Side-chain replacements in a nanobody against a DUF2294 domain

The binder covers a helical patch, with neighbouring loops and a strand, on a DUF2294 domain-containing protein from Leptolyngbyaceae. It is a 120-residue nanobody that uses both its CDR loops and its framework. All structures and binding outcomes here are computational estimates, and none has been measured.

Target sequence: MTGSTPTFGQVERTLSQRILALYRAQTGHRLERVTSQIVDHKIVIVLENSVTQPEQLLLGNGKEELAEEIHENLNAVIQPQIRELIEEVVGVSVIDLLSDAKLDTERTGFIALLAEAPRLGDRSGANKNHESRKVS

Starting binder sequence: QVQLVETGGGLVQAGGSLRLSCAASGNIFLNRNMGWFRQAPGKQRELVAAIDVYGSTWYADSVKGRFTISRDNTKGSVYLQMNSLKPEDTAVYYCAAGERIAPGRYKLYWGRGTQVTVSS

Structure prediction before any mutation:
């Protein structure tokens, strides 16, 4: 028996929550916020406060190049897992995953390009007040 | 002013263990990431281990599995348990506390250091 198709908002919230948990599991670091937004065939994801504790201490010690190297190595570990997570949560293949980070503003961004637009929320969000029925 | 005072250094044979302690004075310990750096003769100071206020840890590859960082927020102390010590671990060990002064910009408060010497 199938359940209802999730809405874009539900999937976006699930994705943000799962990414936050993934980042913490991989780095031990708590992001301040993850926002995710699906737009047509793309997903935009922003991580706030994405500089981890070793990177922060290295920046404070004037070792910016080493902090950047650690951040890049972290991203290399995380990116395949982000891709897999998106495919699991959204239900479509990711054909490309772009990313960049800025240590001076402590943000990391991802843009996922999808093979097709996700089939979400196409049941009308309750055109049934009593029970007429056409979520379909 | 923040003062950090390291104790617990000394001479130990290879394979031995030491436990370093770092006591912070004042209230600067709150909400700060703490770390242990080390500096061997003729080398630059390197980060060895880090711990945030929630207890999440990070270790340099050279010490992973042998060193454990911990903190006691009630006492304002951070610790470094060093096991399976090697002569390469010989260095002055420094406790550090990080303060975020702006996005992406951090100031470190340093202890005076404690000498660890590992003989073979």
């Amino acid at each position: 028996m199938t359940g209802s198709t999730p809405t874009f908002g539900q999937v976006e919230r699930t994705l943000s929550q799962r990414i936050l948990a993934l980042y913490r599991a991989q780095t031990g670091h708590r992001l301040e916020r993850v926002t995710s937004q699906i737009v047509d065939h793309k997903i935009v994801i922003v991580l706030e406060n994405s500089v981890t504790q070793p990177e922060q201490l290295l920046l404070g010690n004037g070792k910016e190049e080493l902090a950047e190297e650690i951040h890049e190595n972290l991203n290399a570990v995380i990116q395949p897992q982000i891709r897999e997570l998106i495919e699991e949560v959204v239900g479509v293949s990711v054909i490309d995953l772009l990313s960049d980070a800025k240590l001076d503003t402590e943000r990391t961004g991802f843009i996922a390009l999808l093979a097709e637009a996700p089939r979400l929320g196409d049941r009308s969000g309750a055109n049934k007040n009593h029970e007429s029925r056409k979520v379909s | 002013q923040v003062q950090l005072v390291e104790t617990g250094g000394g001479l130990v044979q290879a394979g031995g263990s030491l436990r370093l302690s770092c006591a912070a004075s004042g209230n600067i310990f709150l909400n700060r990431n703490m770390g242990w750096f080390r500096q061997a003769p003729g080398k630059q100071r390197e980060l060895v281990a880090a711990i945030d206020v929630y207890g999440s840890t990070w270790y340099a590859d050279s010490v992973k599995g042998r060193f454990t960082i911990s903190r006691d927020n009630t006492k304002g102390s951070v610790y470094l348990q060093m096991n399976s010590l090697k002569p390469e671990d010989t260095a002055v060990y420094y406790c550090a506390a990080g303060e975020r002064i702006a996005p992406g910009r951090y100031k470190l408060y340093w202890g005076r250091g404690t000498q660890v010497t590992v003989s073979s």

Numbering is sequential along each chain and follows no antibody scheme. Replacements are always in the binder. Each design is built on and compared with the incumbent, the best so far, initially the starting binder.

Design 1. Y54E in CDR2 removes a ring lying against target R30, and R100D in CDR3 reverses a charge paired with target E106. The predicted loss is large. No reliable pose emerges, plausibly because D100 turns a salt bridge into repulsion, though Y54E may contribute.

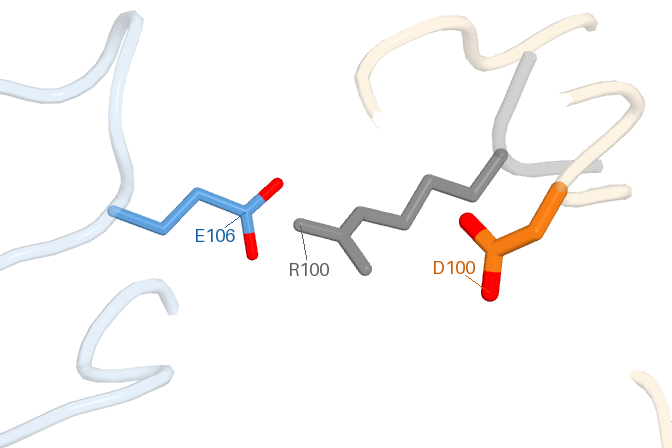
R100D beside target E106, overlaid on the incumbent's pose, with the old side chain gray, the new orange and target residues blue. Dashes in these pictures mark polar contacts in a single prediction; only those that persist from model to model count as bonds in the text.

Design 2. T57L and W58I alter CDR2, where T57 grazes target Q53 and W58 rests on target P54 and I70. The pair is expected to hurt greatly. The binder has no dependable placement, perhaps because isoleucine cannot cover the nonpolar area that tryptophan does.

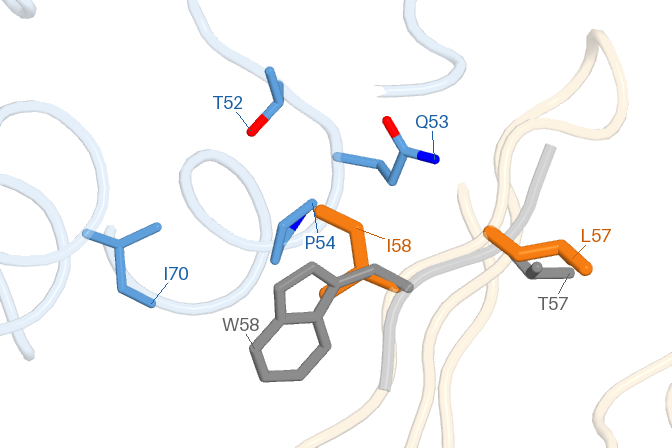
W58I and T57L overlaid on the incumbent's pose, with target T52, Q53, P54 and I70.

Design 3. W58R replaces the ring on target P54 and I70, while R100S removes the partner of target E106. This design is far inferior by the score. Its pose is uncertain, and either a charge on a nonpolar patch or the missing salt bridge could be responsible.

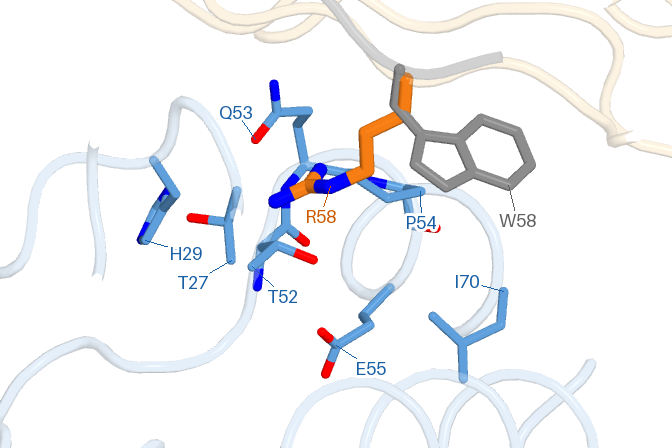
W58R overlaid on the incumbent's pose, near target Q53, P54 and I70.

Design 4. T57Q changes the marginal contact with target Q53, and L108D replaces a CDR3 leucine lying against target L57, G60 and N61. A large predicted loss follows. No convincing complex forms, and the cost of burying a carboxylate against that helix is a likely contributor.

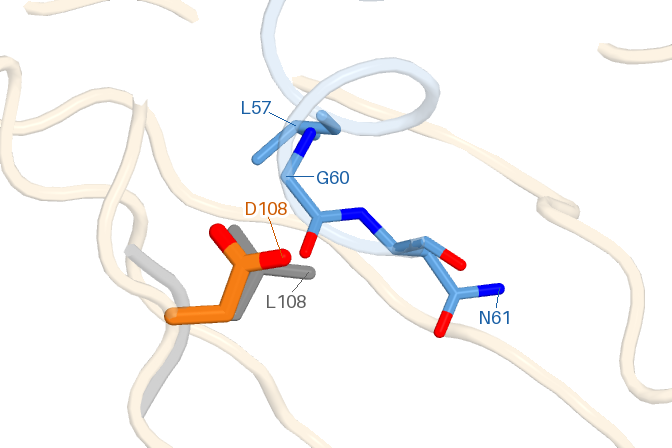
L108D overlaid on the incumbent's pose, with target L57, G60 and N61.

Design 5. G35T adds a side chain in CDR1 where glycine just reaches target L57, and L108F enlarges the residue on target L57, G60 and N61. Together they are expected to hurt substantially. The pose is unresolved; both add bulk near the same target leucine, so crowding is plausible.

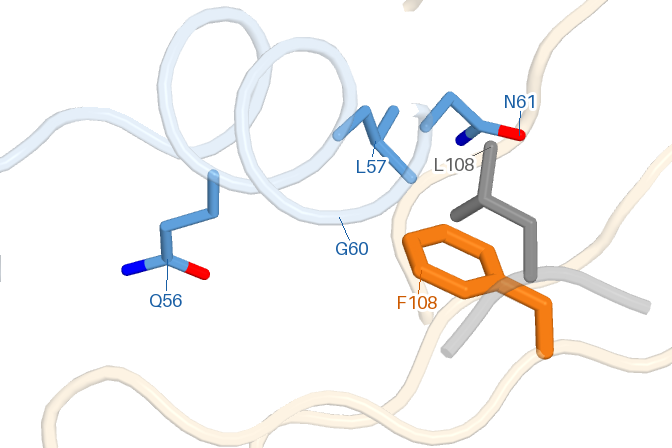
L108F with target Q56, L57, G60 and N61.

Design 6. S56N in CDR2 accompanies G98R and G104N in CDR3. S56 touches target G28 and makes a backbone hydrogen bond to target Q53, G98 skims target L57, and the G104 backbone bonds to target E106. By the score, the result is far inferior. No trustworthy pose is available to separate the replacements, although losing two glycines may strain CDR3.

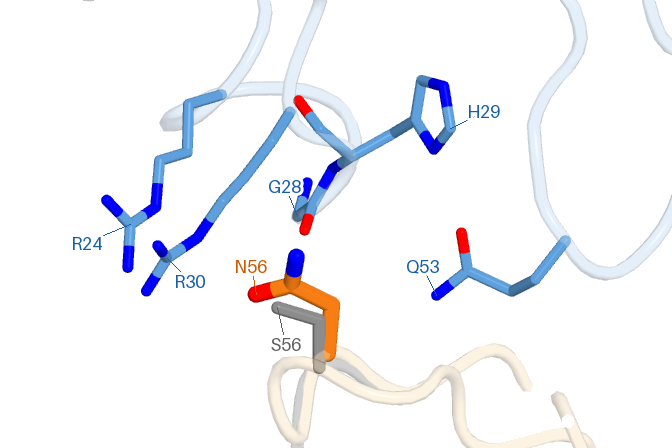
S56N overlaid on the incumbent's pose, near target G28, R30 and Q53.

Design 7. Y54D replaces the ring against target R30, and T57Y enlarges the residue grazing target Q53. The result is a predicted gain, and both replacements enter the incumbent. D54 forms a salt bridge with target R24, while Y57 remains peripheral. Binder N33 adds contact with target L57 and a hydrogen bond to the target Q53 backbone, and binder A50 also meets Q53. An acid probably suits this arginine-bearing edge, though its effect is not isolated.

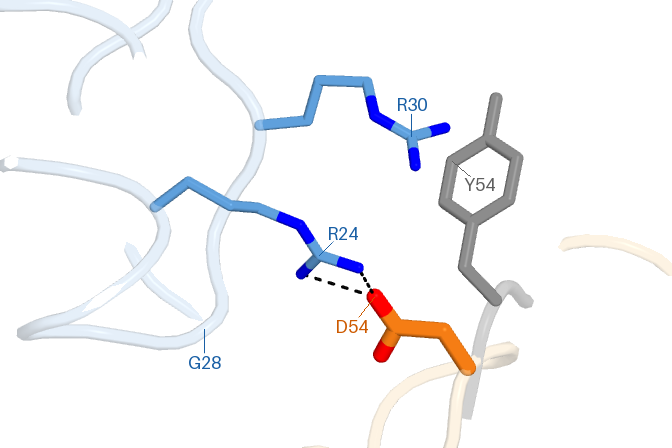
Y54D with target R24, G28 and R30.

Design 8. D52N and S56F in CDR2 accompany Y106F in CDR3. D52 touches target Q53, and S56 now hydrogen-bonds to the target G28 backbone. Y106 lies against target Q56, L59 and E106, hydrogen-bonding to the last. The combination is expected to help, and all three are carried forward. N52 takes over the bond to G28, while F56 covers target T27 and G28 and bonds through its backbone to Q53. F106 gives up E106 but reaches target V51. Binder R100 adds contact with E106, A50 shifts to target P54, and N33 loses its recent additions. The gain may come from covering more surface while keeping G28 bonded.

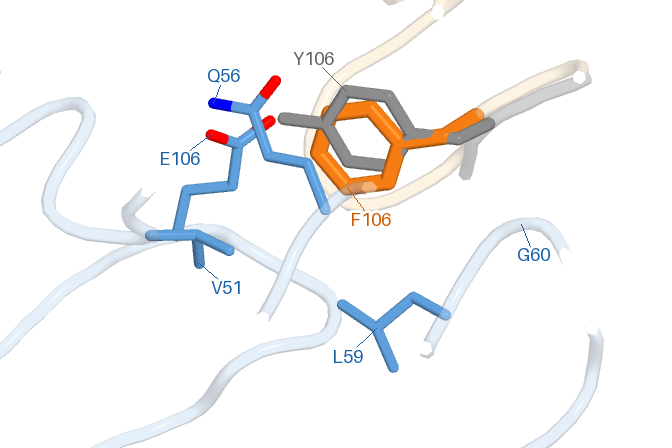
Y106F with target V51, Q56, L59, G60 and E106.

Design 9. D54E lengthens the acid paired with target R24, and G104L replaces the glycine whose backbone bonds to target E106. The predicted loss is large. Both interactions nevertheless survive, and L104 adds contacts with target L103, D104 and E106. Binder R100 gains a hydrogen bond to target N49 but loses some contact with E106, and binder F106 leaves target V51. The contacts do not explain so large a drop; backbone strain at the former glycine is one possibility.

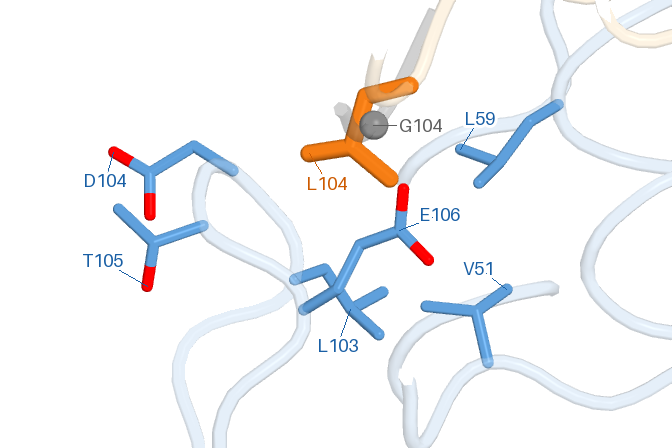
G104L with target V51, L59, L103, D104 and E106.

Design 10. D54S removes the charge facing target R24, F56Y adds a hydroxyl to the ring on target T27 and G28, and F106L shrinks the residue on target V51, Q56 and L59. This set is far inferior by the score. It yields no credible pose, possibly because a salt bridge and an aromatic contact are lost together.

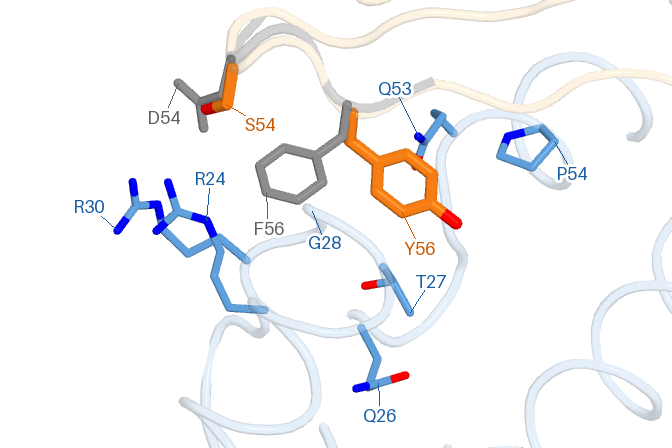
F56Y and D54S overlaid on the incumbent's pose, near target R24, T27, G28 and R30.

Design 11. G98R and G104P replace the glycines that brush target L57 and bond to target E106, respectively. They are expected to hurt severely. The binder's position is undetermined. Arginine may crowd the helix, while proline restricts the loop and has no backbone NH to donate.

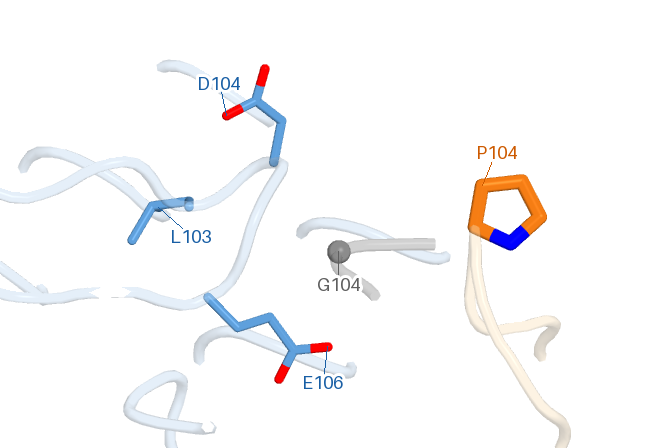
G104P overlaid on the incumbent's pose, with target L103, D104 and E106.

Design 12. I28F changes a CDR1 residue without stable target contact, and Y57P changes one that only grazes target Q53. The design is superior by the score and becomes the incumbent. Neither new residue adds contact, binder R100 loses some contact with target E106 while keeping its salt bridge, and binder F106 leaves target V51. The contacts leave the gain unexplained, though proline might steady CDR2.

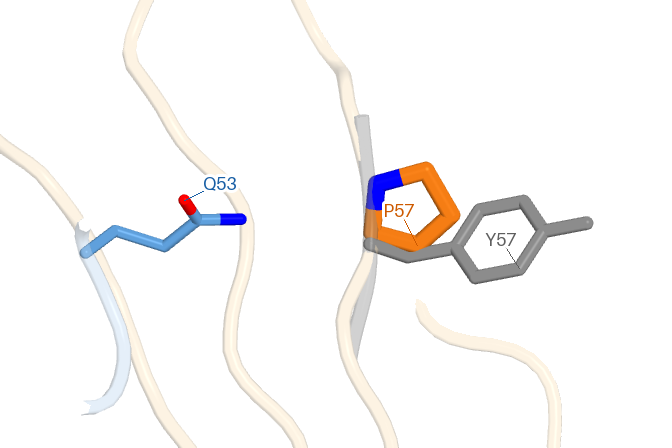
Y57P beside target Q53.

Design 13. A102G trims a CDR3 residue at the fringe of target E106, and F106L replaces the ring on target Q56 and L59. The outcome is a predicted loss, and the incumbent stays. G102 has no lasting contact and L106 retains only Q56, although binder A50 picks up target Q53. Leucine may be too small to reach L59, and glycine may loosen the loop.

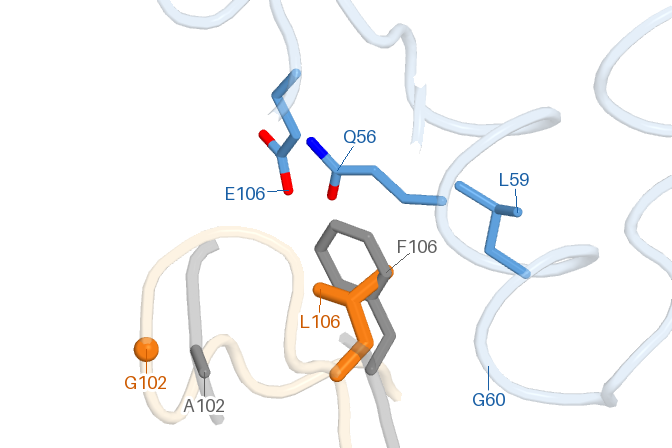
F106L and A102G with target Q56, L59, G60 and E106.

Design 14. N52T replaces the amide that bonds to the target G28 backbone and touches target Q53, while R100Y removes the charge paired with target E106. A large loss is predicted. T52 keeps only Q53, Y100 scarcely reaches E106, and binder D54 loses a salt bridge that the incumbent makes to target R30. Binder F56 gains target A25 and Q26, and binder F106 regains target V51, but this apparently cannot offset the lost polar interactions.

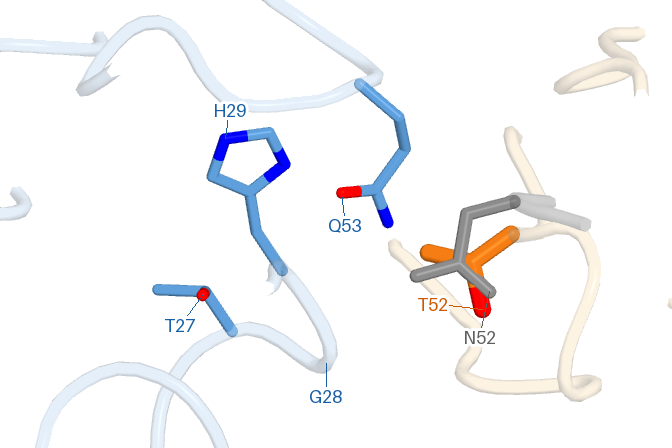
N52T with target T27, G28, H29 and Q53.

Design 15. F56Y and F106Y add hydroxyls to the rings on target T27 and G28 and on target Q56 and L59, respectively. Predicted binding is essentially unchanged, and the incumbent is retained. Both rings keep their contacts, and Y106 restores a hydrogen bond to target E106. The rings therefore seem to matter more than the hydroxyls.

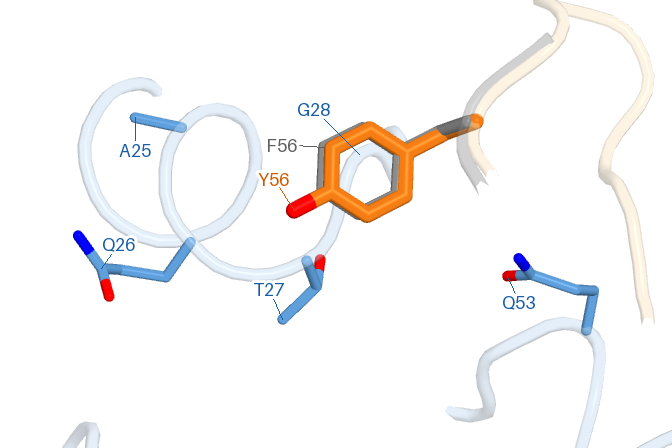
F56Y with target A25, Q26, T27, G28 and Q53.

The best overall is design 12, which carries I28F, D52N, Y54D, S56F, T57P and Y106F. It is far superior to the starting binder by the score, and its interface is predicted with confidence.

Final binder sequence: QVQLVETGGGLVQAGGSLRLSCAASGNFFLNRNMGWFRQAPGKQRELVAAINVDGFPWYADSVKGRFTISRDNTKGSVYLQMNSLKPEDTAVYYCAAGERIAPGRFKLYWGRGTQVTVSS

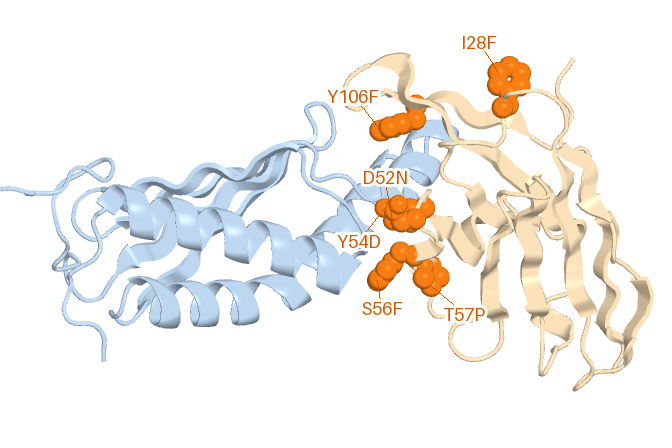
The final complex, with the target pale blue, the binder pale orange and side chains that differ from the start as orange spheres.

The predictions favor nonpolar cover over the target helix from Q53 to N61. Binder W58 lies on target P54 and I70, binder L108 on target L57, G60 and N61, and an aromatic ring at binder 106 on target Q56 and L59. Framework F37, L47 and W110 complete this cover, while binder N33 and Q44 hydrogen-bond to target Q56 and K63; these five were never varied.

Around that core, the favored binder has aspartate at 54 for target R24 and R30, arginine at 100 for target E106, asparagine at 52 for the target G28 backbone, and phenylalanine or tyrosine at 56 over target T27 and G28. The predictions argue against replacing binder W58, R100 or L108, shrinking the ring at 106, or adding side chains at glycines 35, 98 and 104. Because every design combines replacements, each single-position preference remains an inference.